# Editing a nanobody against a cyanobacterial coiled-coil protein

A tryptophan, flanked by aliphatic and aromatic side chains and ringed by polar ones, marks the helical site studied here. The target is a coiled coil domain-containing protein from Cyanophyceae, and the binder is a nanobody. Nothing was measured: all structures and outcomes are computed predictions.

Target: MANQLNKTLEQNAENQKRYKEKVKAQIDKIDARIDEFRAKVDQAEADGKLKYQNMLEELTAKRDAAQQKFDELQNASESAWDDLQKGFESAWQELDQSFQKAVNNF

Starting nanobody: QVQLAESGGGLVQPGGSLRLSCSASGGTFGSYTMGWYRQAPGKQRELVASITGPGLPLTNYADSVKGRFTISRDNVEKRVYLEMNNLKPEDTAVYYCNAFLGSDDYWGQGTQVTVSS

Modelled complex:
Amino acid sequence: MANQLNKTLEQNAENQKRYKEKVKAQIDKIDARIDEFRAKVDQAEADGKLKYQNMLEELTAKRDAAQQKFDELQNASESAWDDLQKGFESAWQELDQSFQKAVNNF
Amino acid sequence: QVQLAESGGGLVQPGGSLRLSCSASGGTFGSYTMGWYRQAPGKQRELVASITGPGLPLTNYADSVKGRFTISRDNVEKRVYLEMNNLKPEDTAVYYCNAFLGSDDYWGQGTQVTVSS
């Protein structure tokens, strides 16, 4: 009984660690794409530039919101993890939508 | 409202393979994190695998299934799959499809997977 509980806790911690690693890798990739998009906005002519600026601002805001939720998740106690993960994934889905919009338009 | 229906469960020998399918109707499928959970008799429901939205996919797997199970989604057909390879008796459970976004949390009725020698 005690050994099974300890094994379950170790499995949960390893799953959480892998999840955090995957999120961090994805945020790093998104940040590289945001830098690419920002460079395109900086080089754009005046007509149309406002639309790209607005999309980039939306994407950056969603990325920052997801990062804040991720920071909370990284500091979560075991008992808070499931609820914080659900809140984080809601912010992540909004980021996904903004990212797809940016990819389709830049 | 999203409605979820699982299929593909059954009886299989240890080492065998099964592919579970979950069809979604209603709602906006592409917005949801999709997941597979399982519940063995007398145990709590546990996450098996999850996959987030189509543009920035994050997959997550329980350690007990990593390397053996693969989650995927078909956003055109609004389906989620769980490919299960090298099945073990401890994988015996009712498997549930889940769709999650914010306060929305939808579940299917479940499909039985039995791995028995």

Residues are numbered sequentially along each chain, not by an antibody scheme. Initially, the binder's CDR2 loop sets T52, L56 and L58 against the target's W92, while CDR1 and CDR3 reach the target's Q93. Each variant is built on and compared with the reference, the best design up to that point.

## 1. P54S + F100Y

In the binder, P54 of CDR2 grazes target D96 and Q100, and F100 of CDR3 grazes target K86 and S90. With P54S + F100Y, predicted affinity holds steady, and the starting design remains the reference. S54 stays peripheral, while Y100 packs against target Q93 and forms a backbone hydrogen bond with it, to no evident net benefit.

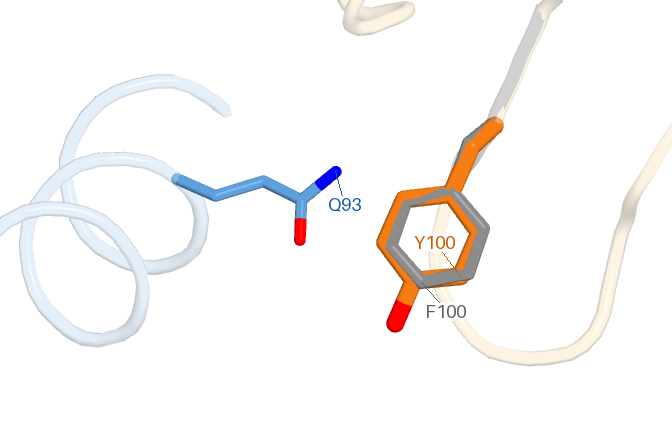
F100Y near target Q93, with the old binder overlaid on the new pose, the old side chain gray, the new one orange and target residues blue. These views use one predicted model apiece and draw its polar contacts as dashes; a bond that most other predictions lack is treated as absent in the text.

## 2. L56K + F100Y

L56K + F100Y pairs the same CDR3 edit with replacement of a CDR2 leucine that lies against target I30, W92, L95, D96 and F99. This variant is predicted to bind more weakly than the reference and is set aside. No reliable pose emerges. A charged lysine in a largely hydrophobic patch is the likelier cause, although the edits are not separated.

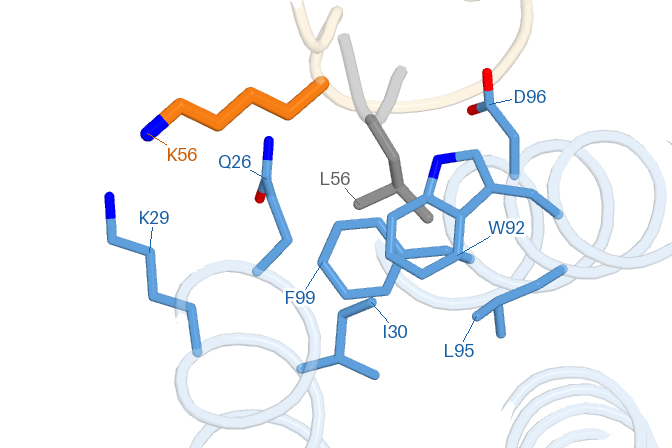
L56K overlaid on the earlier pose, with target I30, W92, L95, D96 and F99.

## 3. L56F

The same leucine, which also makes backbone hydrogen bonds with target W92 and D96, now changes alone. Put simply, L56F makes the binder stick more tightly in the model, and it becomes the reference. F56 keeps those bonds and packs against target Q26, I30, W92 and F99. Its broad ring probably covers this patch better, even though binder T33 loses its hydrogen bond to target Q93.

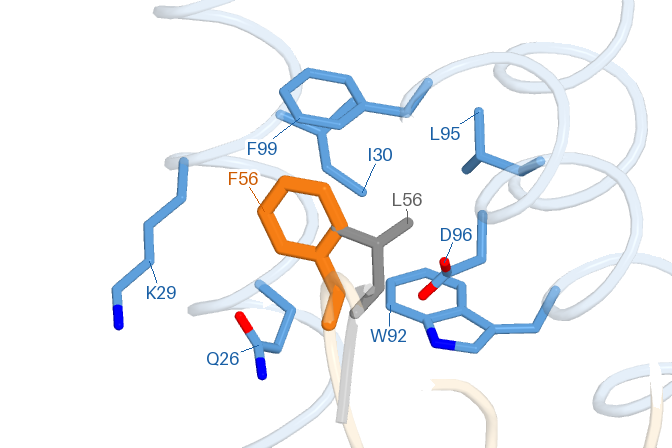
L56F among target Q26, I30, W92 and F99.

## 4. G55T

G55T adds a side chain to a CDR2 glycine that meets target D96 through a backbone hydrogen bond. The variant is predicted to outperform the reference and replaces it. T55 retains that bond and adds its hydroxyl as a partner for D96, while framework N60 gains contacts with target Y19 and E89. Either may contribute, apparently outweighing losses such as binder T52's packing on target W92.

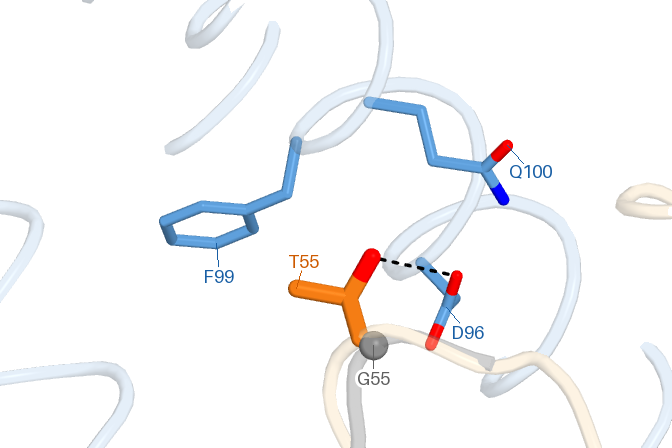
G55T beside target D96, F99 and Q100.

## 5. Y32S + P54Y

The binder's Y32, in CDR1, has a backbone hydrogen bond with target Q93, and its P54 now rests against target Q100. Under Y32S + P54Y, predicted affinity falls sharply, so neither edit is kept. The complex cannot be placed with confidence. Removing one aromatic ring may unsettle CDR1, or adding another may crowd CDR2; this pairing cannot distinguish the two.

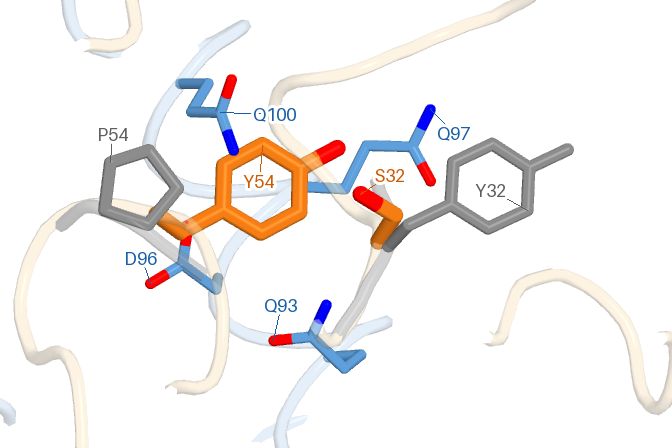
Y32S + P54Y overlaid on the earlier pose, with target Q93, D96, Q97 and Q100.

## 6. G30D

G30D replaces a CDR1 glycine whose backbone hydrogen-bonds to target Q100. The computed binding is weaker than that of the reference, and glycine stays. D30 preserves the bond, but framework N60 loses its contacts with target Y19, Q85 and E89. This suggests a shift in the overall fit, which the local contacts do not explain.

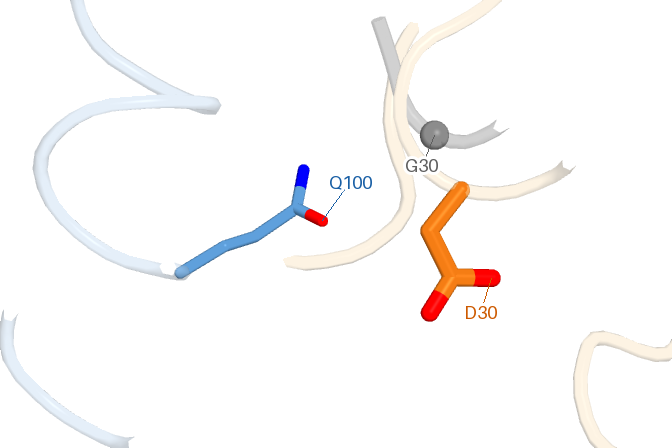
G30D next to target Q100.

## 7. P57E

The binder's P57, in CDR2, engages target Q26 through a backbone hydrogen bond. P57E loosens the predicted hold on the target and is not retained. E57 makes the same bond, and binder T52 and F56 gain packing, while binder N60 loses its hydrogen bond to target E89. These mixed changes offer no clear cause.

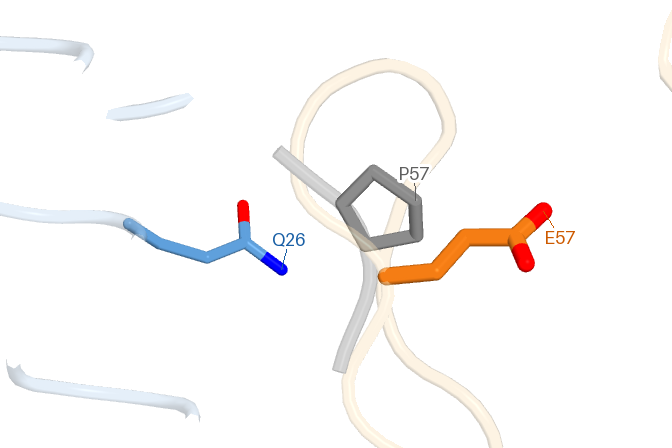
P57E next to target Q26.

## 8. L58A

L58A shortens a CDR2 leucine that nestles among target Y19, K22, V23, F88 and W92. The variant is predicted to underperform the reference by a wide margin and is dropped. It yields no dependable pose. Alanine's methyl group is presumably too small to fill this hydrophobic hollow between the helices.

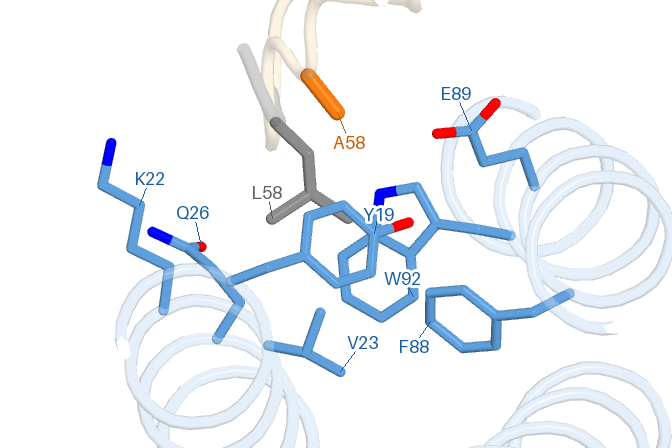
L58A with target Y19, K22, V23, F88 and W92.

## 9. P54S

P54S, now made alone, removes the binder proline that leans on target Q100. Predicted affinity drops steeply, and the reference stands. S54 hydrogen-bonds to target Q100 and, through the backbone, to D96, but binder L58 loses its packing on target Y19 and binder N60 its bond to target E89. The new polar contacts apparently cannot offset an altered fit. The same edit passed without net cost in variant 1, so its effect seems to depend on the surrounding sequence.

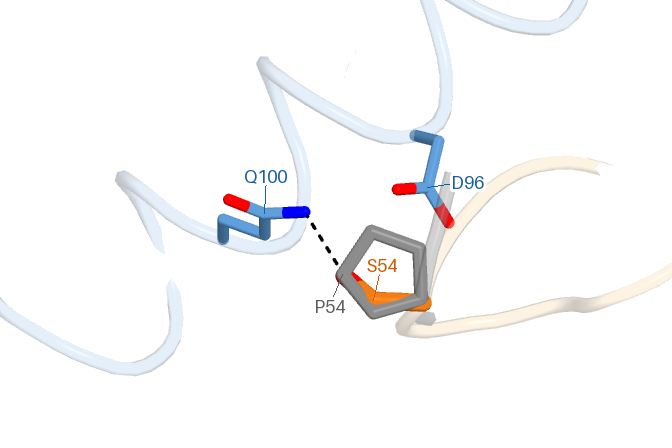
P54S beside target D96 and Q100.

## 10. G53H

G53H puts a ring on a CDR2 glycine that forms a backbone hydrogen bond with target Q93. This binder is expected to bind far more weakly than the reference, and the edit is discarded. No trustworthy pose is obtained. The loop probably passes too close to the helix to admit histidine, or needs a backbone shape that glycine favors.

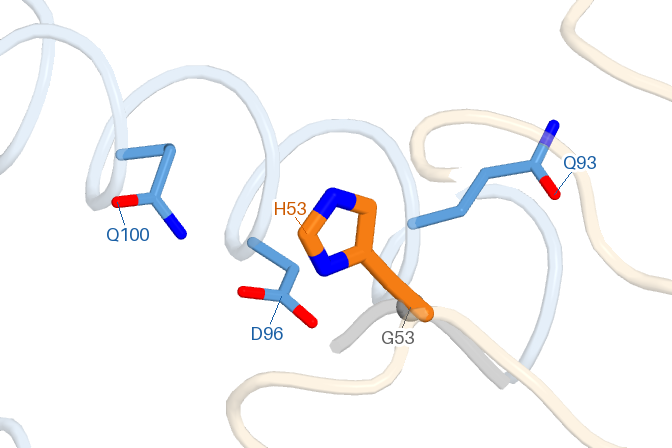
G53H with target Q93, D96 and Q100.

## 11. T33V + T55D

The binder's T33, in CDR1, only brushes target Q93, while its T55 bonds to target D96 through both backbone and hydroxyl. T33V + T55D makes the binder stick more tightly in the model, and both edits enter the reference. V33 packs against Q93, and binder S31, T52 and F100 gain packing on target Q97, W92 and K86, respectively. D55 keeps the backbone bond but brings a negative charge close to D96. Better packing may outweigh that repulsion, but neither edit can be credited alone.

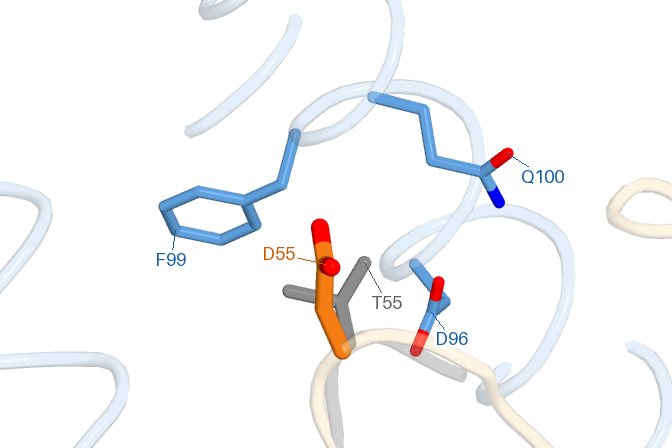
T55D beside target D96, F99 and Q100.

## 12. F56L + F100Y

F56L + F100Y alters binder F56, now against target I30, R33, W92 and F99, and binder F100, against target K86. The variant underperforms the reference in the prediction, so both phenylalanines stay. L56 resumes its earlier contacts and Y100 hydrogen-bonds to target E89, but CDR1 loses contacts with target Q97 and Q100. Variant 3 points to the loss of the ring at position 56 as the likelier cause.

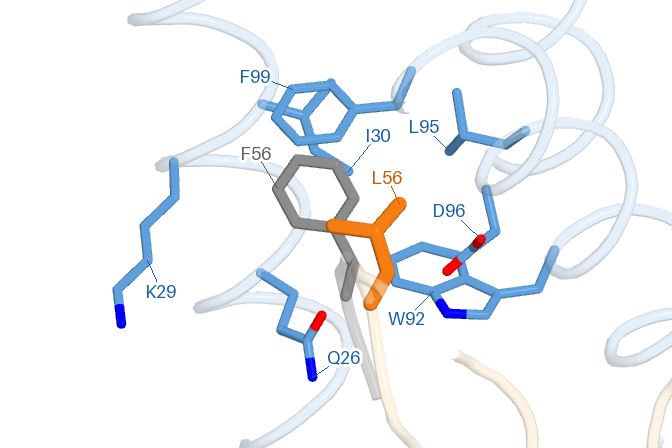
F56L among target I30, W92, L95, D96 and F99.

## 13. F100R

The binder's F100 lies along target K86. With F100R, predicted affinity falls greatly, and the edit is rejected. R100 places a positive charge near that lysine, and neighboring binder residues L101 and G102 lose their contacts with target S90. Repulsion plausibly pushes CDR3 away, whereas a neutral ring can rest on the lysine's hydrocarbon stem.

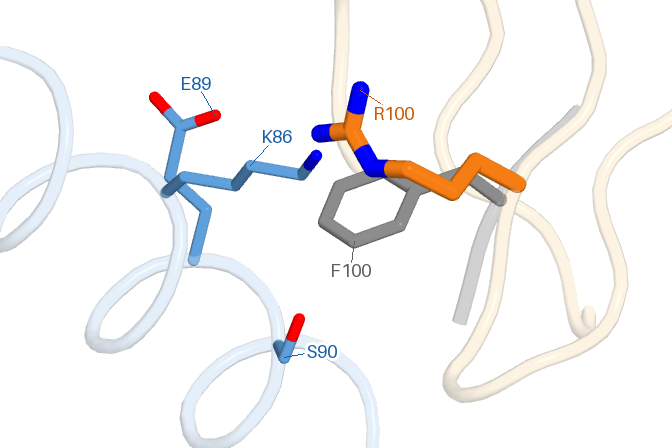
F100R with target K86, E89 and S90.

## 14. T52H + F56Y

T52H + F56Y enlarges binder T52, which packs against target E89 and W92, and adds a hydroxyl to binder F56, on the tryptophan's other side. Modelled binding is much weaker than that of the reference, which is unchanged. The variant finds no convincing pose. Histidine may crowd W92, or the hydroxyl may be buried without a partner; the edits are not tested apart.

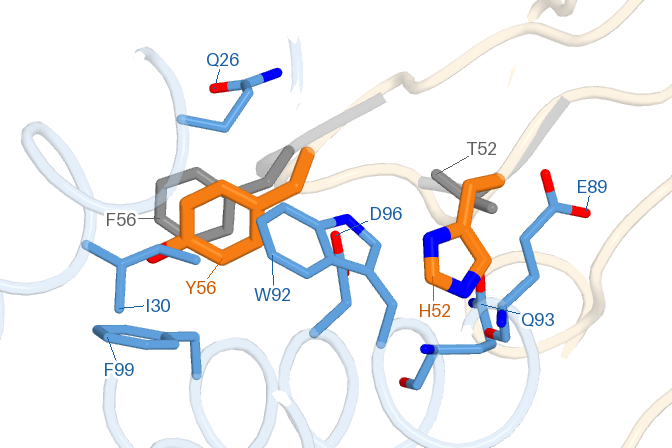
T52H + F56Y overlaid on the earlier pose, with target I30, E89, W92 and F99.

## 15. S31G

The binder's S31, in CDR1, both packs against and hydrogen-bonds to target Q97. S31G leaves the binder sticking about as before in the model, and serine is retained. G31 reaches Q97 through a backbone hydrogen bond instead, which suggests that the serine side chain is dispensable.

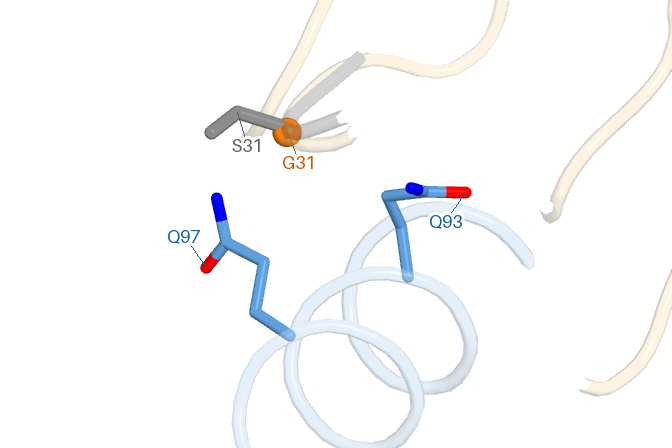
S31G near target Q93 and Q97.

## 16. P57E

P57E is applied again, now alongside V33 and D55, with binder P57 still making its backbone bond to target Q26. The variant is predicted to perform like the reference and is not adopted. The bond persists, and binder F56 gains packing on target D96. Glutamate helps in neither setting, consistent with a position that acts mainly through its backbone.

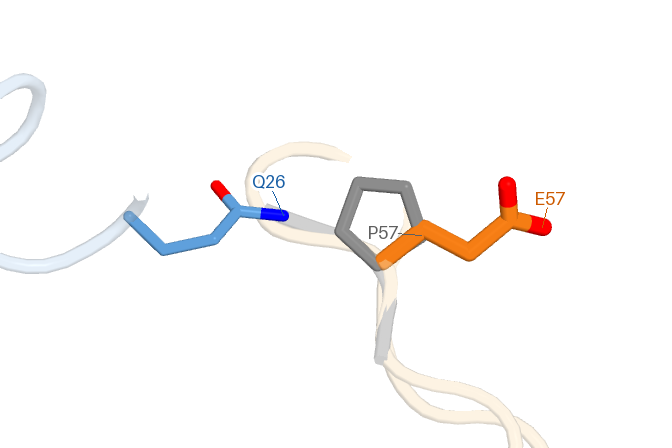
P57E next to target Q26.

## 17. P54H + L58I

The binder's P54 touches target Q100, and its L58 sits among target Y19, K22, V23, F88 and W92. With P54H + L58I, predicted affinity rises, and the variant becomes the reference. H54 forms a backbone hydrogen bond with target D96, and I58 trades packing on K22 for Q26. Binder F56 and T59 gain backbone bonds to target Q26 and K22, respectively, although some CDR1 contacts lapse. CDR2 may be seated more closely, but the gain cannot be assigned to either edit.

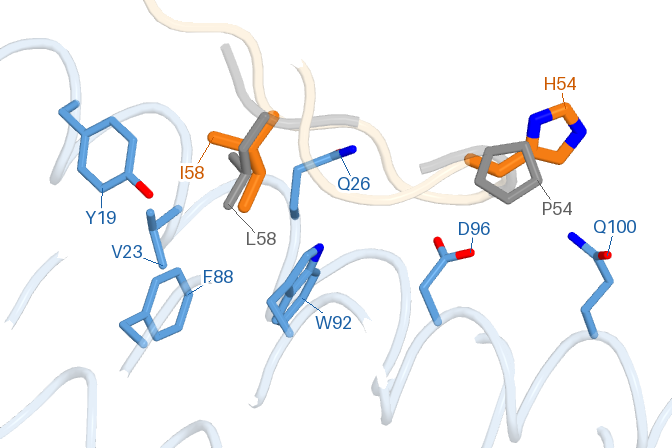
P54H + L58I with target Y19, V23, Q26, F88, W92, D96 and Q100.

## The final design and what the target favors

Variant 17 is the best overall. It differs from the start by T33V + P54H + G55D + L56F + L58I, has a confidently modelled interface, and is predicted to bind far better.

Final nanobody: QVQLAESGGGLVQPGGSLRLSCSASGGTFGSYVMGWYRQAPGKQRELVASITGHDFPITNYADSVKGRFTISRDNVEKRVYLEMNNLKPEDTAVYYCNAFLGSDDYWGQGTQVTVSS

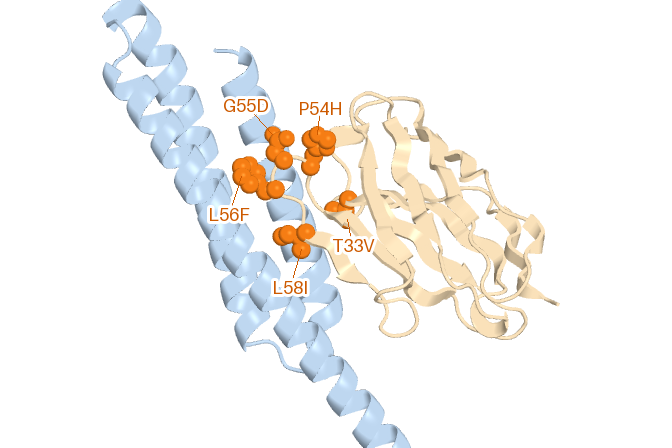
The final complex, with the target pale blue, the binder pale orange and side chains that differ from the start as orange spheres.

The predictions favor a CDR2 loop that sets hydrophobic side chains on both sides of target W92. Binder position 56 does best with phenylalanine, against target I30 and F99, and position 58 with a branched aliphatic residue, against target Y19, V23 and F88. Backbone hydrogen bonds to target K22, Q26, W92, Q93 and D96 hold the loop along the helices.

Around this core, the models favor glycine at binder positions 30 and 53, a small polar residue at 55, and a neutral aromatic ring at 100 beside target K86. V33, H54, D55 and I58 are supported only in the pairs in which they arose, and position 31 tolerates serine or glycine.

The predictions argue against shrinking binder position 58, adding bulk at 53 and placing a positive charge at 100. Less certainly, they disfavor charged or hydroxyl-bearing residues at 56 and a larger residue at 52. An added hydrogen bond is no assurance of better predicted binding when packing is lost elsewhere.